Mutations in a minibinder against a tail assembly chaperone

The binder covered a surface of the tail assembly chaperone made up of strands and adjoining loops, where charged side chains lay among aromatic and aliphatic ones. All complexes were modeled, and all binding outcomes were predicted from them rather than measured.

Target sequence: MAQFKGTPGPWEIKPEEVDRPYIRIRGTQLGGRFKVANVLSPDYDGVHHREADETRANAQLIAAAPELLEALCNLIECYERGVELNEEHCGYEFDKALAAINKATGETK

Starting binder sequence: NSLELYLERVEFYSRLDDAREELEYARDQSGGGAPVVKVDIPGRGVVVGPVNTLLAVADEARAEIEAEADAKQRALQ

This is the structural model for those sequences.
Amino acid sequence: MAQFKGTPGPWEIKPEEVDRPYIRIRGTQLGGRFKVANVLSPDYDGVHHREADETRANAQLIAAAPELLEALCNLIECYERGVELNEEHCGYEFDKALAAINKATGETK
Amino acid sequence: NSLELYLERVEFYSRLDDAREELEYARDQSGGGAPVVKVDIPGRGVVVGPVNTLLAVADEARAEIEAEADAKQRALQ
Repeated sequence: MAQFKGTPGPWEIKPEEVDRPYIRIRGTQLGGRFKVANVLSPDYDGVHHREADETRANAQLIAAAPELLEALCNLIECYERGVELNEEHCGYEFDKALAAINKATGETK
Repeated sequence: NSLELYLERVEFYSRLDDAREELEYARDQSGGGAPVVKVDIPGRGVVVGPVNTLLAVADEARAEIEAEADAKQRALQ
């Protein structure tokens, strides 16, 4: 991953708890305890309540950021090499991109 | 829920998560032992002790803040 200096991926979503007002996203170094983000689930007067599923979807996209960035960088490198962007020349990069999208959307394969 | 109560809960849990994550990391690095560590536990300040004891202290602090939040919510109703 070119030029990225943040917490290395993969990132993971920690188990939810009823009383905690956010979903924890952590890096996997240090036994999975590097704090990356807390995805807030606002629940106070004057704010439209977010559906729990919306907050979970936000968390899944955020947790997939390292894989999404890597996949984009890989595809750009294929383009810069002058190869056609197709399965024959960039099949591995396409597979990584599909895996990153699946992580971002919560699909299991 | 008022905004102030919500923000207090967010701040408390963020600091509690920091404390618990540090304690669990220290325990994992010791191979499941009970090292003596120093940690700032919200509602208790900076404390020193065996990691499993401090995890129990953190659980008590969580229970106390939830009891306080329930009492404040009832008083507002």

The 77-residue binder met the target mainly through its first helix. Each variant was made from the running best, initially the starting design, and compared with it.

The first variant changed Y to I at position 6, in the first helix, where the tyrosine lay against target loop residues P21, S41, P42 and Y44. It was predicted to bind far more weakly and was dropped. No reliable complex emerged, but a short, branched side chain probably could not cover this patch as a flat aromatic ring did.

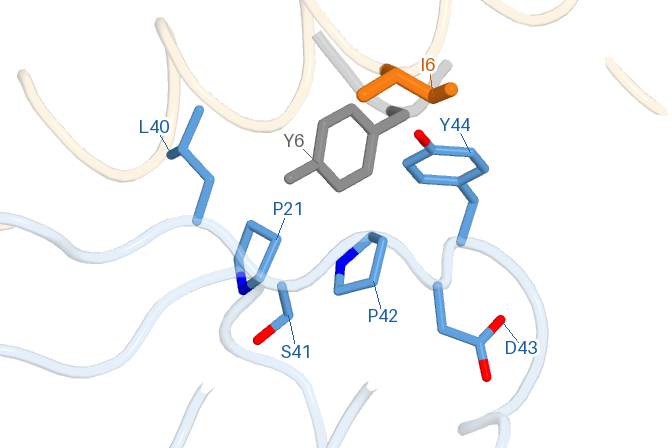
Y to I at position 6, with the old side chain in gray, the new one in orange and target P21, L40, S41, P42, D43 and Y44 in blue. Throughout, dashed lines are the polar contacts of just the one model drawn; only those that persist from model to model count as bonds in the text.

N to Q at position 1 lengthened a terminal residue that hydrogen-bonded to target D43 and D45 and touched Y44. Predicted binding was about the same, and the running best stood. Glutamine kept the bonds to the target backbone but lost the D43 side chain and Y44, suggesting that those contacts mattered little here.

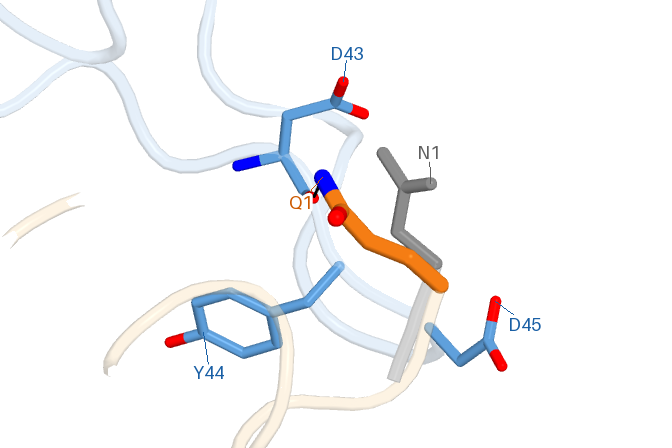
N to Q at position 1, with target D43, Y44 and D45.

The next variant combined V to W at position 10 with Y to W at position 25. The valine had contacted target P21, Y22 and L40, and the tyrosine target L30 and R33. The pair was expected to hurt binding severely and was discarded. The binder could not be placed with confidence. Tryptophan may have been too bulky for the valine's space, although neither mutation was tested alone.

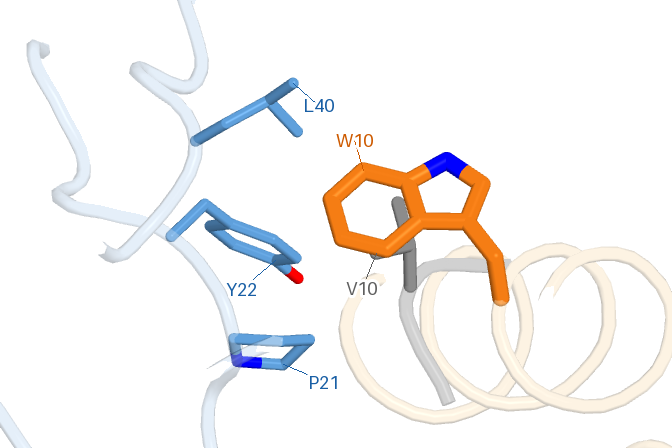
V to W at position 10, with target P21, Y22 and L40.

D to E at position 17 extended a first-helix residue that formed salt bridges with target R20 and R26 and a hydrogen bond with Y22. The mutation was predicted to diminish binding and was not kept. Its model was too uncertain to show new contacts. Since the charge was unchanged, the extra methylene may have pushed the carboxylate out of line with its partners.

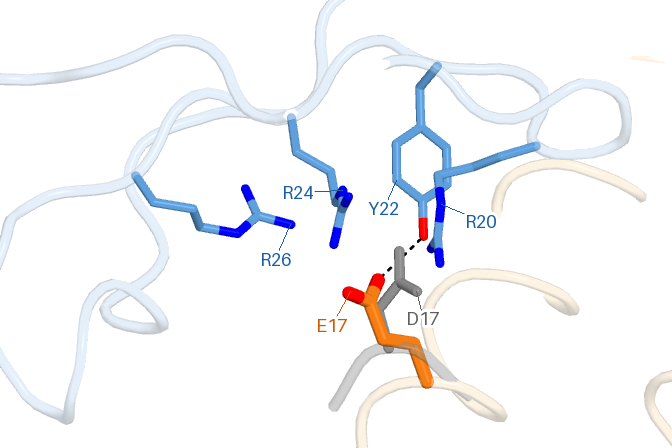
D to E at position 17, with target R20, Y22, R24 and R26.

In the second helix, E to K at position 66 reversed the charge of a residue resting against target D19. This variant was predicted to bind more tightly and became the running best. Lysine still touched D19, which also gained a hydrogen bond from binder Y13. Relief of the repulsion between neighboring carboxylates was the likely reason.

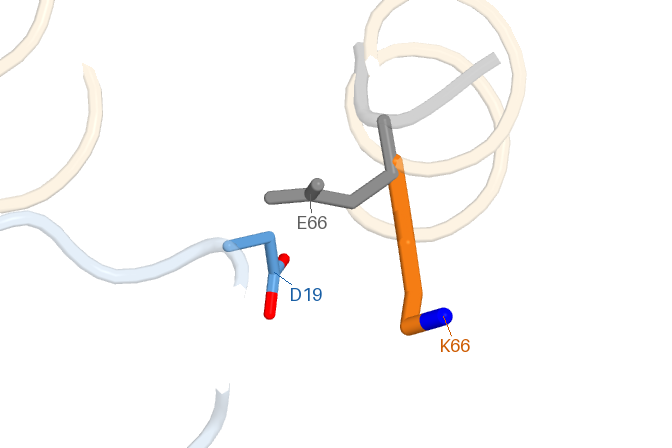
E to K at position 66 beside target D19, with the old binder laid onto the new pose.

Y to F at position 6 removed a hydroxyl that, in the running best, hydrogen-bonded to the backbone of target P21 and S41. The mutation was expected to make little difference and was not adopted. Phenylalanine gave up those bonds but still lay against target P21, S41, P42 and Y44. Set beside the isoleucine result, this suggested that the ring mattered more than its hydroxyl.

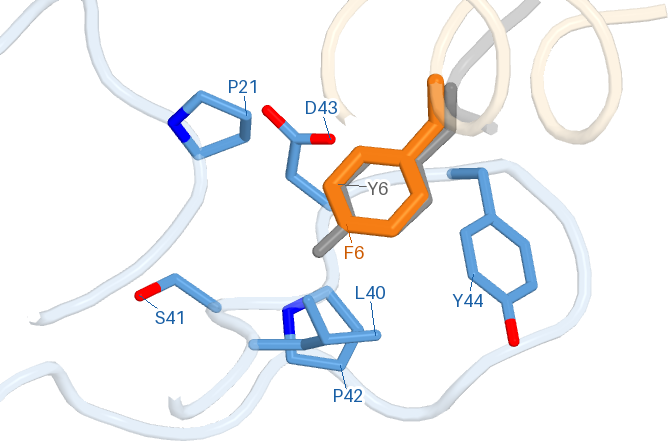
Y to F at position 6, with target P21, L40, S41, P42, D43 and Y44.

R to E at position 62 replaced a second-helix arginine that paired with target E17 and D19 while sitting near the like charge of target R20. Predicted binding held level, so arginine stayed. Glutamate made no lasting target contact, binder Y13 lost its bond to target D19, and binder R20 came close to target R20. In such mixed surroundings, attraction and repulsion at position 62 may have roughly canceled.

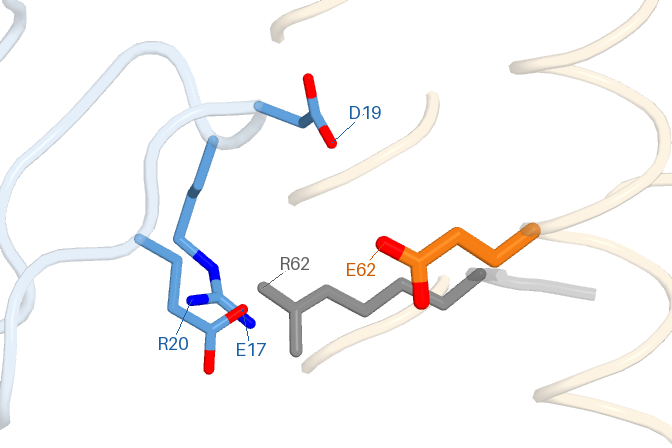
R to E at position 62, with target E17, D19 and R20.

Y to L at position 13 was paired with K to M at position 66. The tyrosine had lain along target D19, R20, P21 and Y22, and the lysine against D19. Together the mutations were predicted to diminish binding, and neither was retained. Methionine still touched D19, whereas leucine kept only P21 and Y22 and could not replace the tyrosine's hydrogen bond to D19. Loss of the aromatic side chain, the positive charge or both could have been responsible.

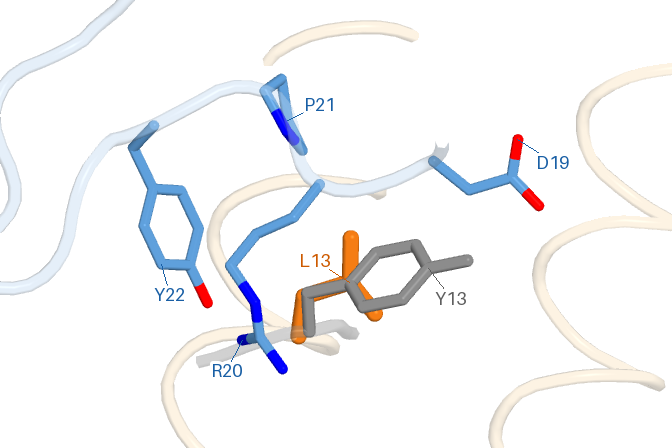
Y to L at position 13, with target D19, R20, P21 and Y22.

R to V at position 9 shortened a residue that leaned on target P21 and hydrogen-bonded to the backbone of D19. The variant was predicted to bind more weakly and was set aside. It gave no dependable pose. Valine may have been too short to cover P21, and its branching near the backbone is generally unfavorable in a helix.

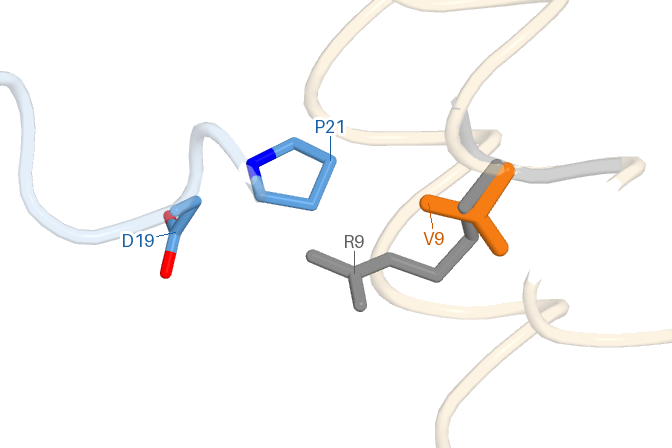
R to V at position 9, with target D19 and P21.

R to K at position 62 preserved the positive charge facing target E17 and D19. It was expected neither to help nor to hurt, and the running best was unchanged. The new lysine paired with E17 alone, while binder K66 took up a salt bridge with D19. This again suggested that position 62 was tolerant.

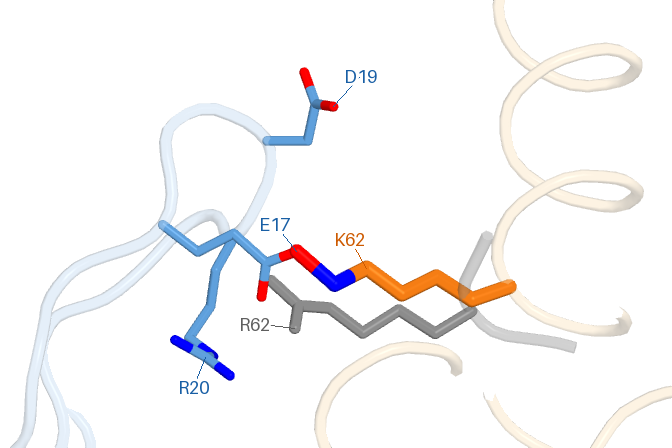
R to K at position 62, with target E17, D19 and R20.

S to N at position 14 altered a first-helix residue whose only contact was a hydrogen bond from its backbone to target Y22. The mutation was predicted to boost binding and joined K66 in the running best. Asparagine kept that bond and added others to target K35 and N38, while binder D17 regained a salt bridge with target R26. Its longer amide side chain apparently reached polar strand residues that serine could not, outweighing some contacts lost elsewhere.

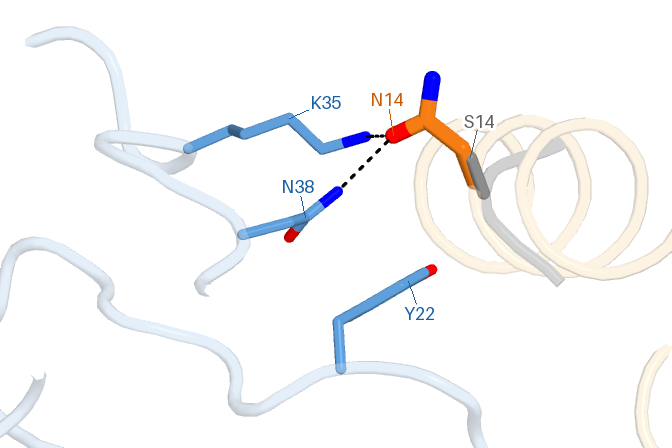
S to N at position 14, with target Y22, K35 and N38.

S to I at position 2 enlarged a residue that only grazed target Y44. The change was expected to hurt, and serine was retained. Isoleucine settled against Y44 and binder Y25 gained contact with target R33, so the contacts did not explain the result. One possibility was that serine better suited the beginning of the helix.

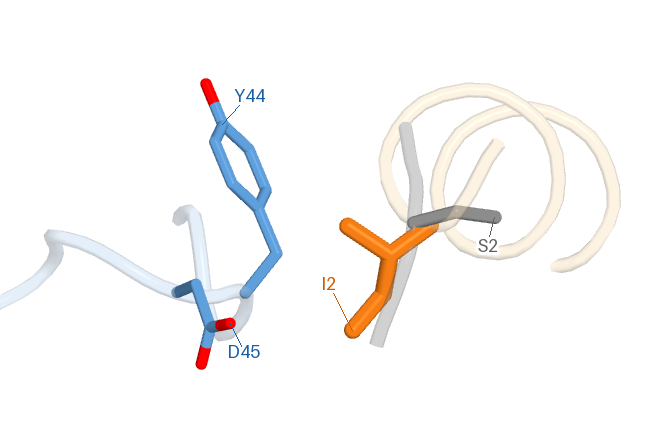
S to I at position 2, with target Y44 and D45.

Another variant joined Y to F at position 6 with I to F at position 65. The tyrosine had covered target P21 and S41 through Y44, while the isoleucine, in the second helix, had no consistent target contact. The variant was predicted to bind more tightly, and both mutations entered the running best. Binder F6 lost the hydroxyl's bonds but added contact with target L40, and F65 still had no regular partner on the target. Salt bridges appeared between binder R20 and target E17 and between binder E21 and target R24. The helices may have settled differently, but neither mutation could take the credit: F6 alone had been neutral in an earlier background, and F65 was never tested separately.

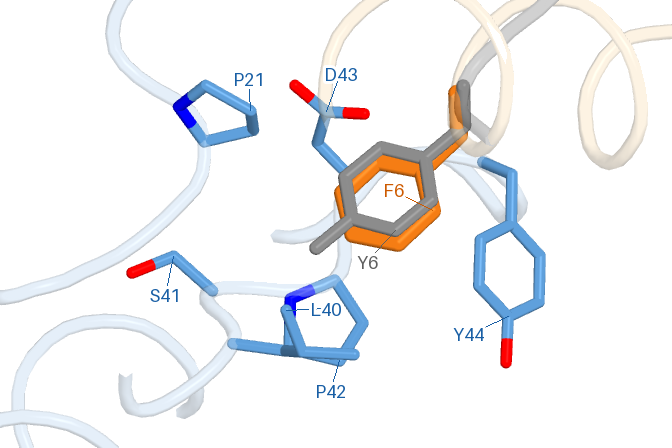
Y to F at position 6, with target P21, L40, S41, P42, D43 and Y44.

E to D at position 24 shortened a first-helix side chain that lay against target R33 and formed a salt bridge with it. Weaker binding was predicted, and glutamate stayed. Aspartate made no sustained target contact, probably because its carboxylate fell short of the arginine.

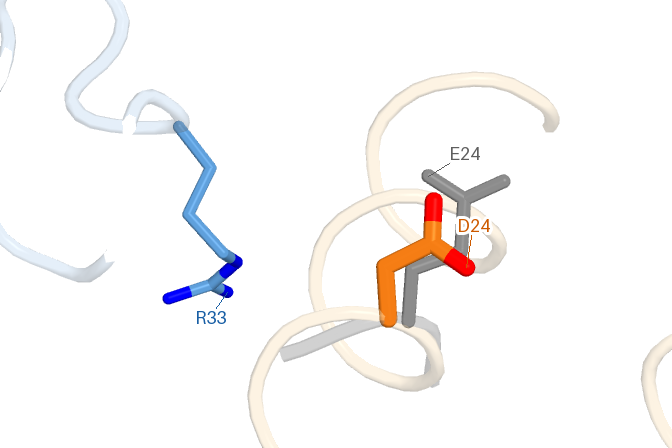
E to D at position 24, with target R33.

D to N at position 18 neutralized a residue that formed a salt bridge with target K35. This mutation was predicted to diminish binding and was not carried forward. Asparagine still hydrogen-bonded to K35, but binder N14 lost its bond to target N38. A neutral amide was likely a poor substitute for a negative charge beside the lysine.

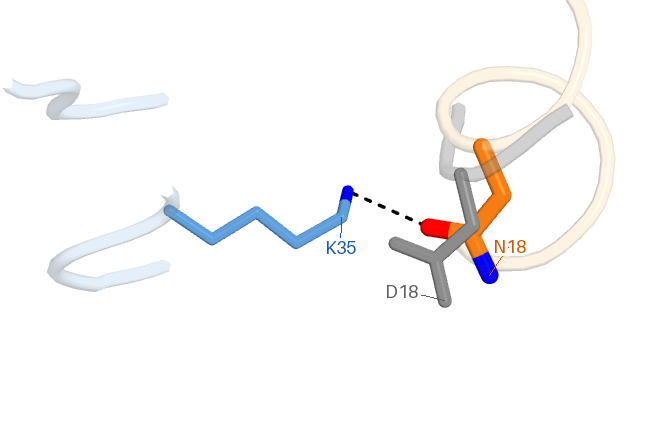
D to N at position 18, with target K35.

R to L at position 9 replaced an arginine that touched target P21, bonded to the backbone of D19 and by then also paired with D43. Predicted binding was essentially unchanged, and the running best stood. Leucine kept only the P21 contact, while binder N1 picked up hydrogen bonds to target D43. Leucine's greater reach and better fit to a helix may explain why it was tolerated when valine was not, though the backgrounds differed.

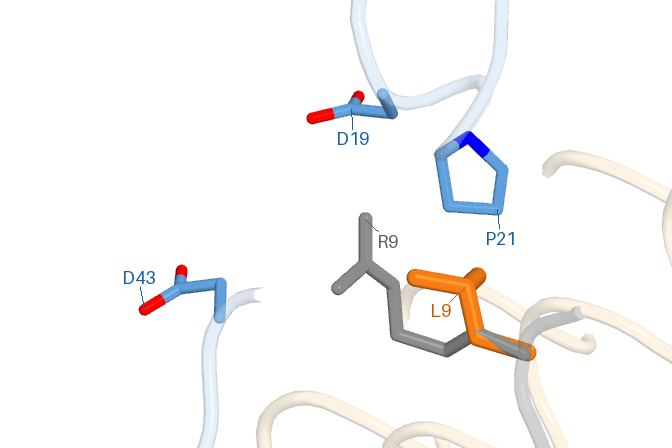
R to L at position 9, with target D19, P21 and D43.

The best design overall carried Y to F at position 6, S to N at position 14, I to F at position 65 and E to K at position 66. It was predicted to bind far more tightly than the starting design, and its interface was modeled with confidence.

Final binder sequence: NSLELFLERVEFYNRLDDAREELEYARDQSGGGAPVVKVDIPGRGVVVGPVNTLLAVADEARAEFKAEADAKQRALQ

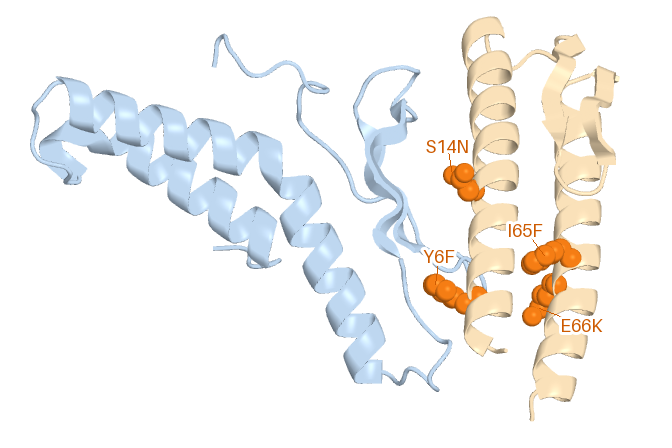
The whole final complex, with the target in pale blue, the binder in pale orange and side chains that differ from the start as orange spheres.

Taken together, the predictions favored a helix with nonpolar side chains against target P21, Y22, L40, P42 and Y44. Binder position 6 needed an aromatic ring, with the hydroxyl optional, and position 9 accepted arginine or leucine. Binder V10 and Y13 also covered this patch, although the case for keeping them rested on paired mutations.

Farther along the helix, the predictions favored polar side chains of particular length and charge: binder N14 facing target K35 and N38, binder D17 facing target R20 and Y22, binder D18 facing target K35, and binder E24 facing target R33. In the second helix, lysine was preferred to glutamate at position 66 beside target D19, while position 62 tolerated either charge. The predictions disfavored isoleucine at positions 2 and 6, valine at 9, tryptophans at 10 and 25 together, a change in acid length at 17 or 24, and loss of the charge at 18.